Q: The target is the sulfur reduction protein DsrE, from the Terrabacteria group: MKTLTMFLTTTPYAYENTHTAIQLARAALDKGYAVNLFASADGVHNFSRDQNPKGLPHASKEFAELMARGLRVELCGTCLNFRGIGADDFLPGAEPSSMKRLFGLMKLSDVFITLGS

The starting nanobody is: QVQLQESGGGLVQPGGSLRLSCAASGDFSSIKIVGWYRQAPGHQRELVAVKLNARYPLYTESVKGRFTISRDNARKMVYLQMNSLKPEDTAVYYCNANKSLIIYIGNGGYSYWGQGTQVTVSS

Modelled complex:
């Protein structure tokens, strides 16, 4: 089984990277990959609860559906703290994580993709 | 394309410091990801440090807190500052650069490589 890890650092609704991450994750899950996403910096906002995007695809709903299909989501703990985002403010199943863990994911993956500015 | 040349290796006593430099020629502005790998005799090449499109560098556990990767786009340079060196850091160190946001991880996983510089830490 192949493993894909994505490193996402941009906020939803302002950049194409969220849509790209969603489409890559869906395609990789369809092909039987193990799929990880590590969100850092403003990328942690992709996983905030209670988003209300008028006229745009709902990022957190799309990610929740992918997580139900096996997408593993890790959020940079320091980045969450800097932004005042607590455990009750992001999607269930997404886990606080660290840059040490990101390096581990990169080493364990067959493919590593960065999505940032 | 891009050519990479390392320098700054040498012999140093345990606890010493070295600064590795990697000079790039060619289209360095197209490089998305830079990193340093090392290879000891009889071992596979291992990732030591990488500077991703994110603002923060990443390090293998054994060098965290001792090594610092940096990149200077104006000078077309990548550096590895190595402090508190230990005998287990002895290896050939390779500068690596990748034009793609997609990295195939493993032995030789990045697109452009230098020829390597020897670092020897011996008491």
């Amino acid at each position: 089984m192949k493993t894909l890890t994505m490193f996402l650092t941009t906020t939803p609704y302002a950049y194409e990277n969220t849509h790209t991450a969603i489409q890559l994750a869906r395609a990789a899950l369809d092909k039987g990959y193990a799929v990880n996403l590590f969100a850092s910096a403003d990328g942690v906002h992709n996983f905030s609860r209670d988003q209300n995007p008028k006229g745009l695809p709902h990022a957190s709903k799309e990610f929740a559906e992918l997580m139900a299909r096996g997408l593993r989501v890790e959020l940079c703990g320091t980045c969450l703290n800097f932004r005042g985002i607590g455990a009750d403010d992001f999607l269930p199943g997404a886990e606080p994580s660290s840059m040490k863990r990101l390096f581990g994911l990169m080493k364990l993956s067959d493919v590593f993709i960065t999505l940032g500015s | 394309q891009v050519q990479l040349q390392e320098s700054g290796g040498g012999l140093v006593q345990p606890g010493g410091s070295l600064r590795l430099s990697c000079a790039a020629s060619g289209d360095f502005s197209s490089i998305k990801i830079v990193g340093w790998y090392r290879q000891a005799p009889g071992h596979q090449r291992e990732l030591v440090a990488v500077k991703l499109n994110a603002r923060y560098p990443l390090y293998t556990e054994s060098v965290k807190g001792r090594f610092t990767i940096s990149r200077d786009n104006a000078r077309k340079m990548v550096y590895l500052q190595m402090n508190s060196l230990k005998p287990e850091d002895t290896a050939v160190y390779y500068c690596n650069a990748n034009k793609s946001l997609i990295i195939y991880i493993g032995n030789g996983g990045y697109s452009y490589w230098g020829q390597g510089t020897q670092v020897t830490v011996s008491s």

Where do they meet?

A: The nanobody's CDR3 runs alongside a target strand, with backbone hydrogen bonds from its Leu101, Ile103 and Ile105 to target Thr114, Phe112 and Asp110, respectively. CDR2 and nearby framework residues cover a helix bearing target Met99, Leu102, Phe103 and Met106. Numbering is sequential along each chain, not by an antibody scheme, and all replacements are in the nanobody. Every structure and outcome here is computed, not measured.

Q: What happens with isoleucine 33 to phenylalanine and isoleucine 105 to methionine?

A: The modelled interaction gets weaker than in the starting design, which remains the running best. Ile33 in CDR1 only grazes target Thr114, while Ile105 rests against target Met106 and Ser109. The variant has no reliable placement, so its contacts cannot show which replacement is responsible.

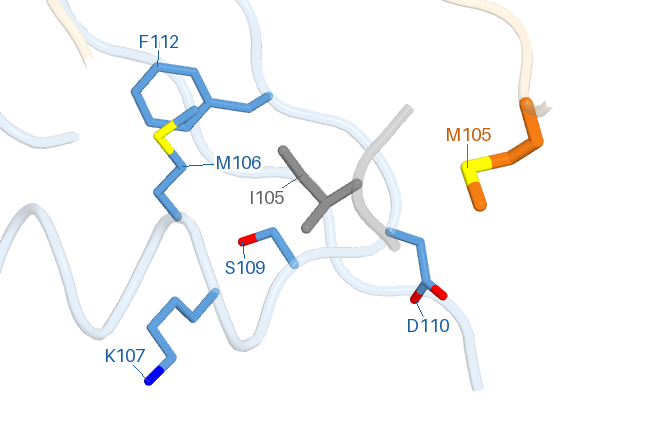
Isoleucine 105 to methionine, overlaid on the earlier pose near target Met106, Ser109 and Asp110, with the old side chain gray, the new one orange and the target blue. Dashes in these pictures mark polar contacts in a single prediction; only those that persist from model to model count as bonds in the text.

Q: And isoleucine 33 to threonine with leucine 52 to phenylalanine?

A: The predicted effect is negative. Leu52 in CDR2 nestles among target Phe7, Met106, Phe112 and Thr114. A rigid ring may be too bulky there, although the new pose is uncertain and Thr33 could also contribute.

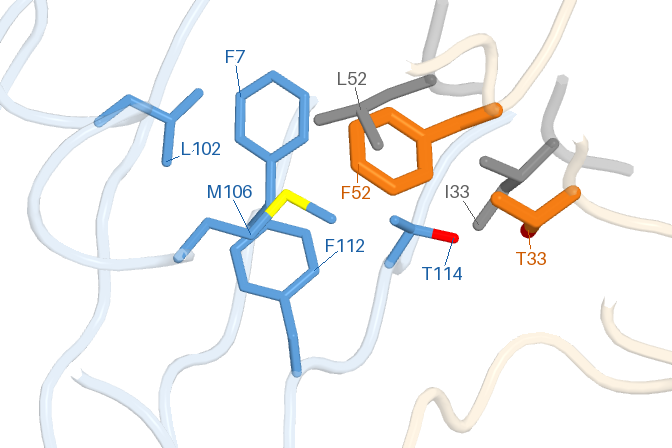
Leucine 52 to phenylalanine and isoleucine 33 to threonine, with target Phe7, Met106, Phe112 and Thr114.

Q: How about leucine 52 to aspartate and isoleucine 102 to tyrosine?

A: This pair weakens the modelled interaction. Aspartate would bring a charge into Leu52's greasy surroundings, which is usually costly, and tyrosine is much larger than the CDR3 isoleucine lying against target Ile113. Either could explain why no dependable pose emerges.

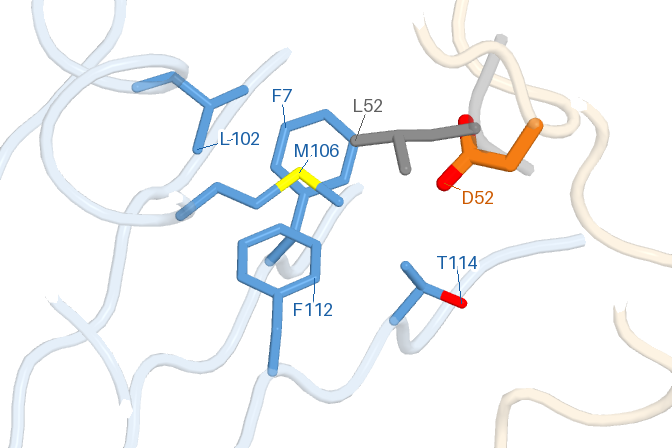
Leucine 52 to aspartate, overlaid on the earlier pose beside target Phe7, Met106 and Phe112.

Q: What comes of leucine 58 to tryptophan with leucine 101 to glutamine?

A: The effect is predicted to be negative. Leu58 in CDR2 fits against target Met99, Leu102 and Phe103, where tryptophan might crowd the helix. Leu101 binds through its backbone, which glutamine could also do in principle, but the complex is too uncertain to tell.

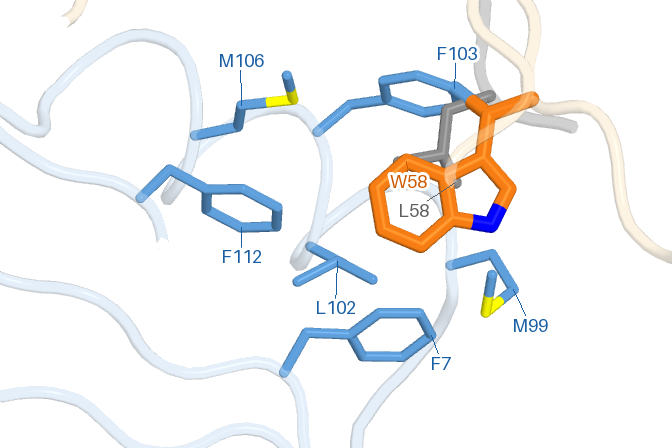
Leucine 58 to tryptophan, with target Met99, Leu102 and Phe103.

Q: What about tyrosine 56 to tryptophan and tyrosine 110 to asparagine?

A: The modelled interaction is about the same, so the starting design stays. In CDR2, Trp56 keeps tyrosine's contact with target Met99 and also reaches Phe7 and Ser40. There seems to be room for a larger ring, with no evident benefit. Nanobody position 110 has no lasting contact in either form.

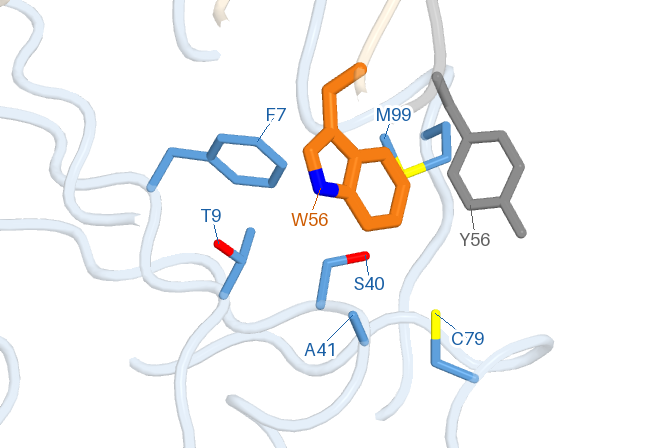
Tyrosine 56 to tryptophan, with target Phe7, Ser40 and Met99.

Q: And tyrosine 56 to arginine with leucine 58 to valine?

A: Here the modelled interaction gets weaker, and the pose becomes unreliable. Both original residues touch target Met99. Trading a ring for a charged chain while shortening the leucine may leave that hydrophobic patch poorly covered.

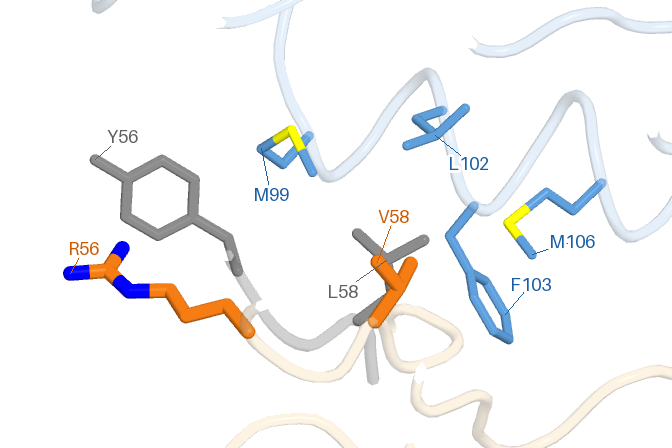
Leucine 58 to valine and tyrosine 56 to arginine, with target Met99, Leu102 and Phe103.

Q: How do leucine 101 to valine and isoleucine 105 to lysine fare?

A: The modelled interaction gets much stronger, making this the running best. Both positions keep their backbone bonds. Val101 now also presses against target Thr114, and Lys105 lies along target Asp110 instead of Met106 and Ser109. Nanobody Asn53 gains a hydrogen bond to Thr114. Lysine plausibly suits an acidic neighbor, though no salt bridge is seen and the replacements cannot be credited separately.

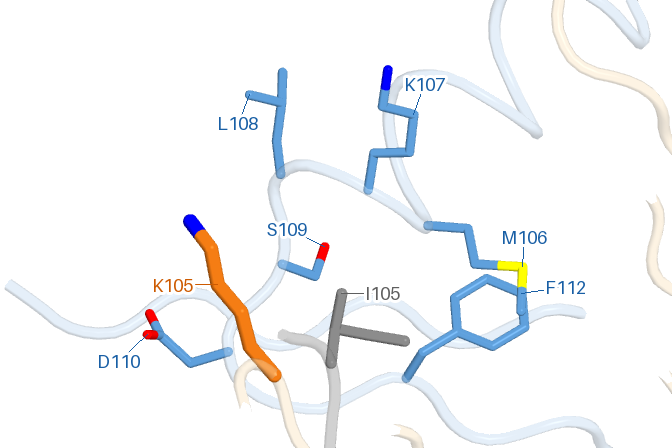
Isoleucine 105 to lysine, with target Met106, Ser109 and Asp110.

Q: From there, what about valine 50 to isoleucine and tyrosine 56 to glutamate?

A: The predicted effect is strongly negative. In the running best, CDR2's Val50 touches target Met106, and Tyr56 lies against target Phe7 and Thr9. Glutamate may be a poor substitute for that ring, or isoleucine may crowd Met106. Without a trustworthy pose, neither idea can be checked.

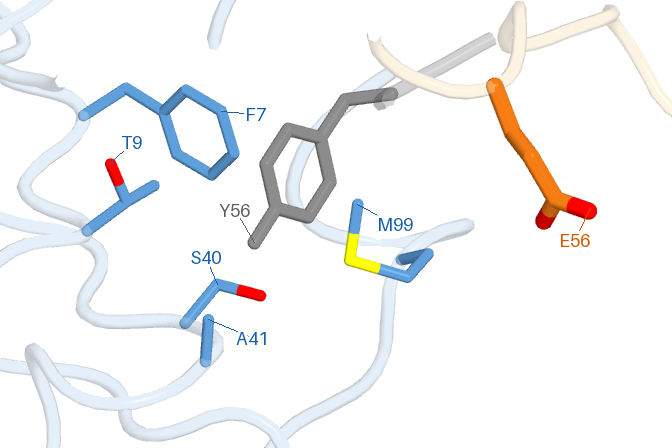
Tyrosine 56 to glutamate, with target Phe7, Thr9 and Met99.

Q: And valine 101 to threonine with isoleucine 102 to leucine?

A: The modelled interaction gets much weaker. Yet Thr101 keeps valine's contacts and adds a hydrogen bond to the backbone of target Thr114, while Leu102 touches target Val111 as well as Ile113. Nanobody Asn53 loses its bond to Thr114, but the contacts do not readily explain so large a drop.

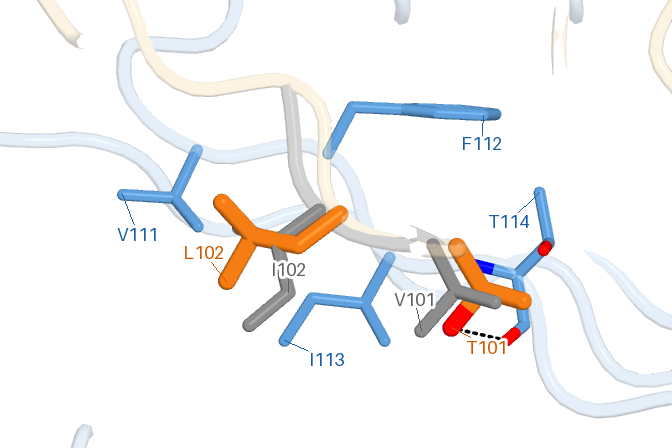
Valine 101 to threonine and isoleucine 102 to leucine, with target Val111, Ile113 and Thr114.

Q: What do leucine 58 to isoleucine and valine 101 to tyrosine do?

A: Their predicted effect is negative. Ile58 meets the same helix residues as leucine, while Tyr101 keeps the backbone bond to target Thr114 but loses valine's snug contact with it. That loss, or a subtler misfit of isoleucine, could be the cost.

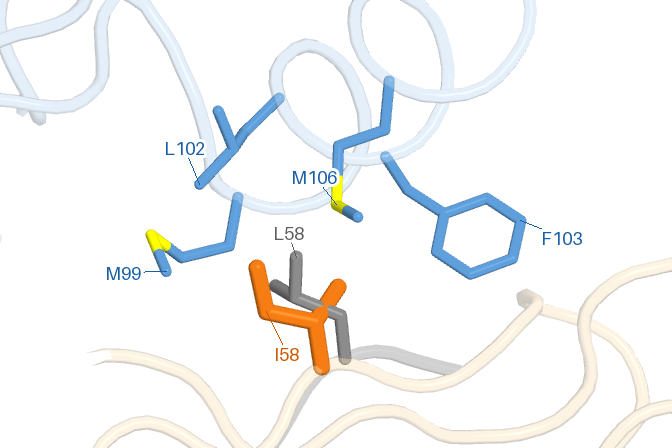
Leucine 58 to isoleucine, with target Met99, Leu102 and Phe103.

Q: How about proline 57 to alanine and valine 101 to asparagine?

A: The modelled interaction gets stronger, and both replacements join the running best. Asn101 trades valine's packing for an extra hydrogen bond to the backbone of target Thr114. Elsewhere in the nanobody, Tyr56 gains a bond to target Ser40 and Leu52 gains contact with target Met106 and Thr114, while Asn53 loses its bond. Position 57 makes no steady contact, but removing proline may let CDR2 settle differently. Thr101 also bonded to that backbone, so such a bond does not guarantee a gain.

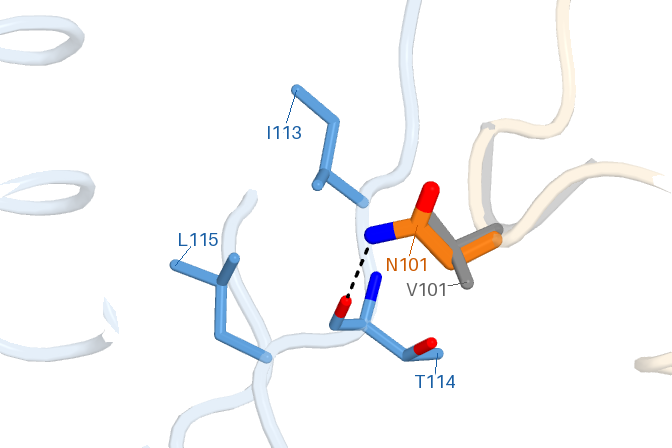
Valine 101 to asparagine, with target Ile113, Thr114 and Leu115.

Q: What follows from lysine 99 to arginine and tyrosine 104 to arginine?

A: The predicted effect is roughly neutral, and neither is kept. Nanobody position 99 stays clear of the target. Arg104 only brushes target Asp110 and Val111, whereas tyrosine rests on Val111. New contacts elsewhere, including nanobody Arg55 bonding to the backbone of target Ser117, may offset that.

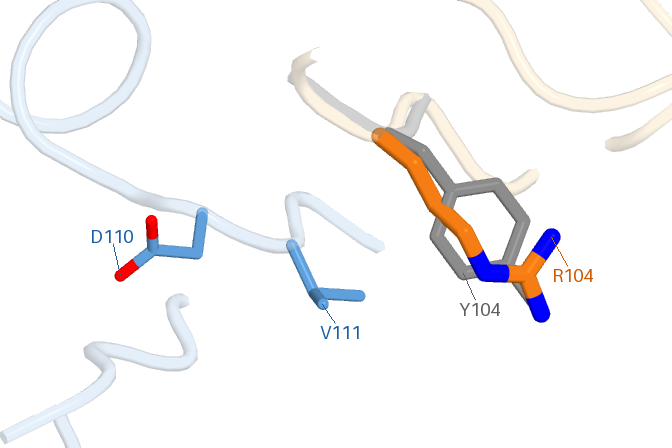
Tyrosine 104 to arginine, with target Asp110 and Val111.

Q: And leucine 58 to isoleucine with isoleucine 103 to threonine?

A: The modelled interaction weakens sharply. Thr103 keeps the backbone bond to target Phe112 but no longer packs against it, while Ile58 retains its helix contacts. Losing hydrophobic cover on Phe112 is a plausible cause, although Ile58 also appeared in an earlier weaker design.

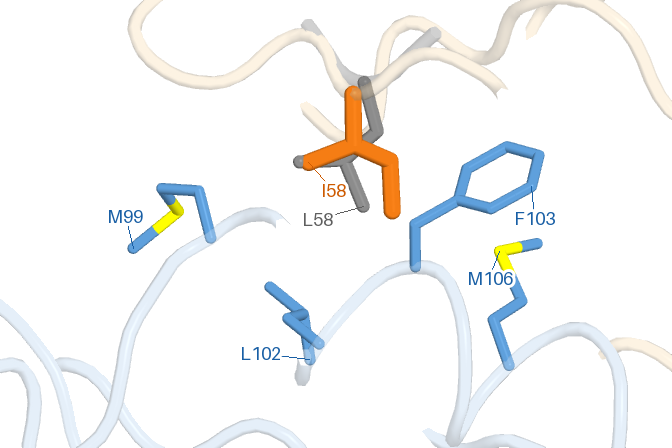
Leucine 58 to isoleucine, with target Met99, Leu102 and Phe103.

Q: What about tyrosine 56 to tryptophan with isoleucine 102 to proline?

A: The predicted effect is heavily negative, with no credible pose. Tryptophan lacks the hydroxyl available to bond with target Ser40, but was tolerated in an earlier background. Proline is the likelier problem: it removes the isoleucine touching target Ile113 and could distort CDR3 between residues that pair with the target strand.

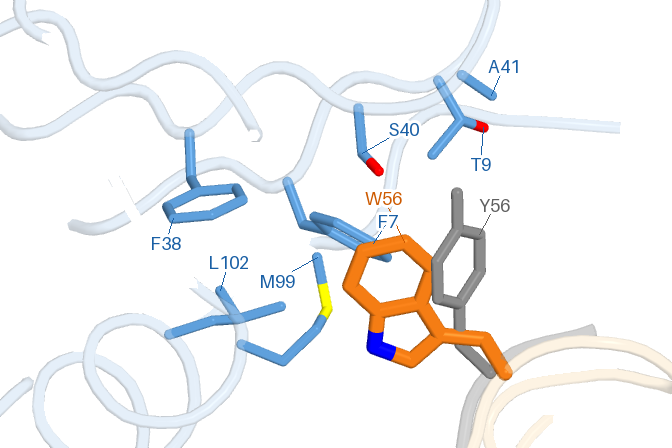
Tyrosine 56 to tryptophan, overlaid on the earlier pose near target Phe7, Thr9, Ser40 and Met99.

Q: How do serine 100 to threonine and glycine 108 to aspartate turn out?

A: The modelled interaction gets stronger, so this becomes the running best. Neither CDR3 position steadily touches the target before or after, and nanobody Leu52 loses contact with target Met106. The contacts do not explain the gain; an effect on loop shape is one possibility.

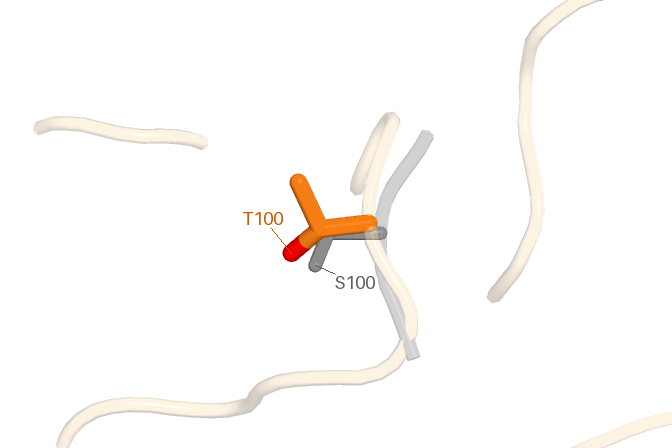
Serine 100 to threonine, with no target residue close enough to be drawn.

Q: And tyrosine 59 to isoleucine with isoleucine 102 to leucine?

A: The modelled interaction gets far weaker. Position 59 in CDR2 only skims target Phe103 either way, and Leu102 still meets target Ile113, so the contacts offer little explanation. Both designs with Leu102 fall steeply, suggesting that isoleucine's branching near the backbone, which favors strands, matters. Each does carry another replacement, however.

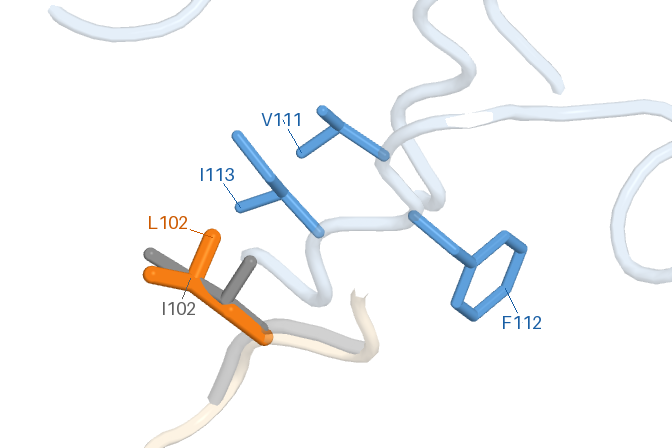
Isoleucine 102 to leucine, with target Val111, Phe112 and Ile113.

Q: What happens with valine 50 to alanine and isoleucine 102 to methionine?

A: The predicted effect is negative. Ala50 still touches target Met106, and Met102 reaches target Val111 as well as Ile113. Alanine may fill its space less well, or flexible methionine may support the strand less well than isoleucine.

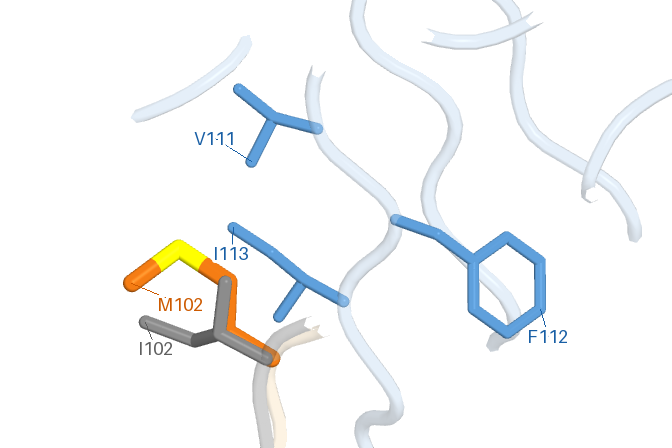
Isoleucine 102 to methionine, with target Val111, Phe112 and Ile113.

Q: And arginine 55 to tyrosine with tyrosine 104 to arginine?

A: The modelled interaction is essentially unchanged, and the running best stands. In CDR2, Tyr55 loses arginine's faint contact with target Ala41 and Ser117. Arg104 lies against target Val111 as tyrosine does, suggesting that a ring is not essential there.

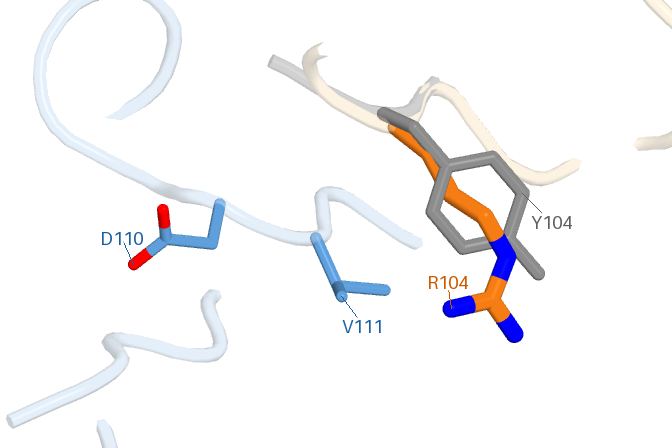
Tyrosine 104 to arginine, with target Asp110 and Val111.

Q: Which design is best overall?

A: The one carrying proline 57 to alanine, serine 100 to threonine, leucine 101 to asparagine, isoleucine 105 to lysine and glycine 108 to aspartate. Its modelled interaction is much stronger than the start's, and its interface is confidently predicted.

Its sequence is: QVQLQESGGGLVQPGGSLRLSCAASGDFSSIKIVGWYRQAPGHQRELVAVKLNARYALYTESVKGRFTISRDNARKMVYLQMNSLKPEDTAVYYCNANKTNIIYKGNDGYSYWGQGTQVTVSS

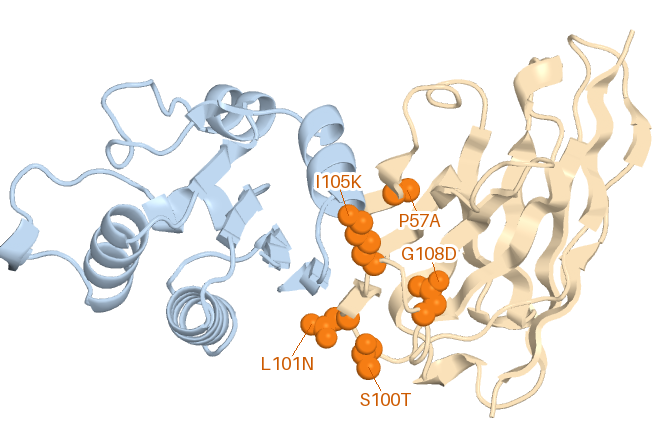
The whole final complex, with the target pale blue, the nanobody pale orange and side chains that differ from the start as orange spheres.

Q: What does this target want from a binder?

A: The predictions favor a CDR3 that pairs its backbone with target Asp110, Phe112 and Thr114, with isoleucines at nanobody positions 102 and 103 against target Ile113 and Phe112. At the ends of that stretch, they favor a compact asparagine at 101, bonding to Thr114, and a lysine at 105 beside Asp110. Position 104 accepts tyrosine or arginine.

They also favor medium-sized hydrophobic side chains on the adjoining surface: nanobody Leu47, Val50 and Leu58 over the helix around target Phe103 and Met106, and Leu52 against target Phe7 and Phe112. Position 56 suits an aromatic ring, with tyrosine able to bond to target Ser40. Ala57, Thr100 and Asp108 accompany predicted gains without steady contacts of their own.

The predictions argue against charges at 52 or 56, bulky rings at 52 or 58, threonine at 103, and replacing Ile102, even with leucine. Because the replacements come in pairs, these preferences remain inferences, and extra contacts alone do not ensure stronger predicted binding.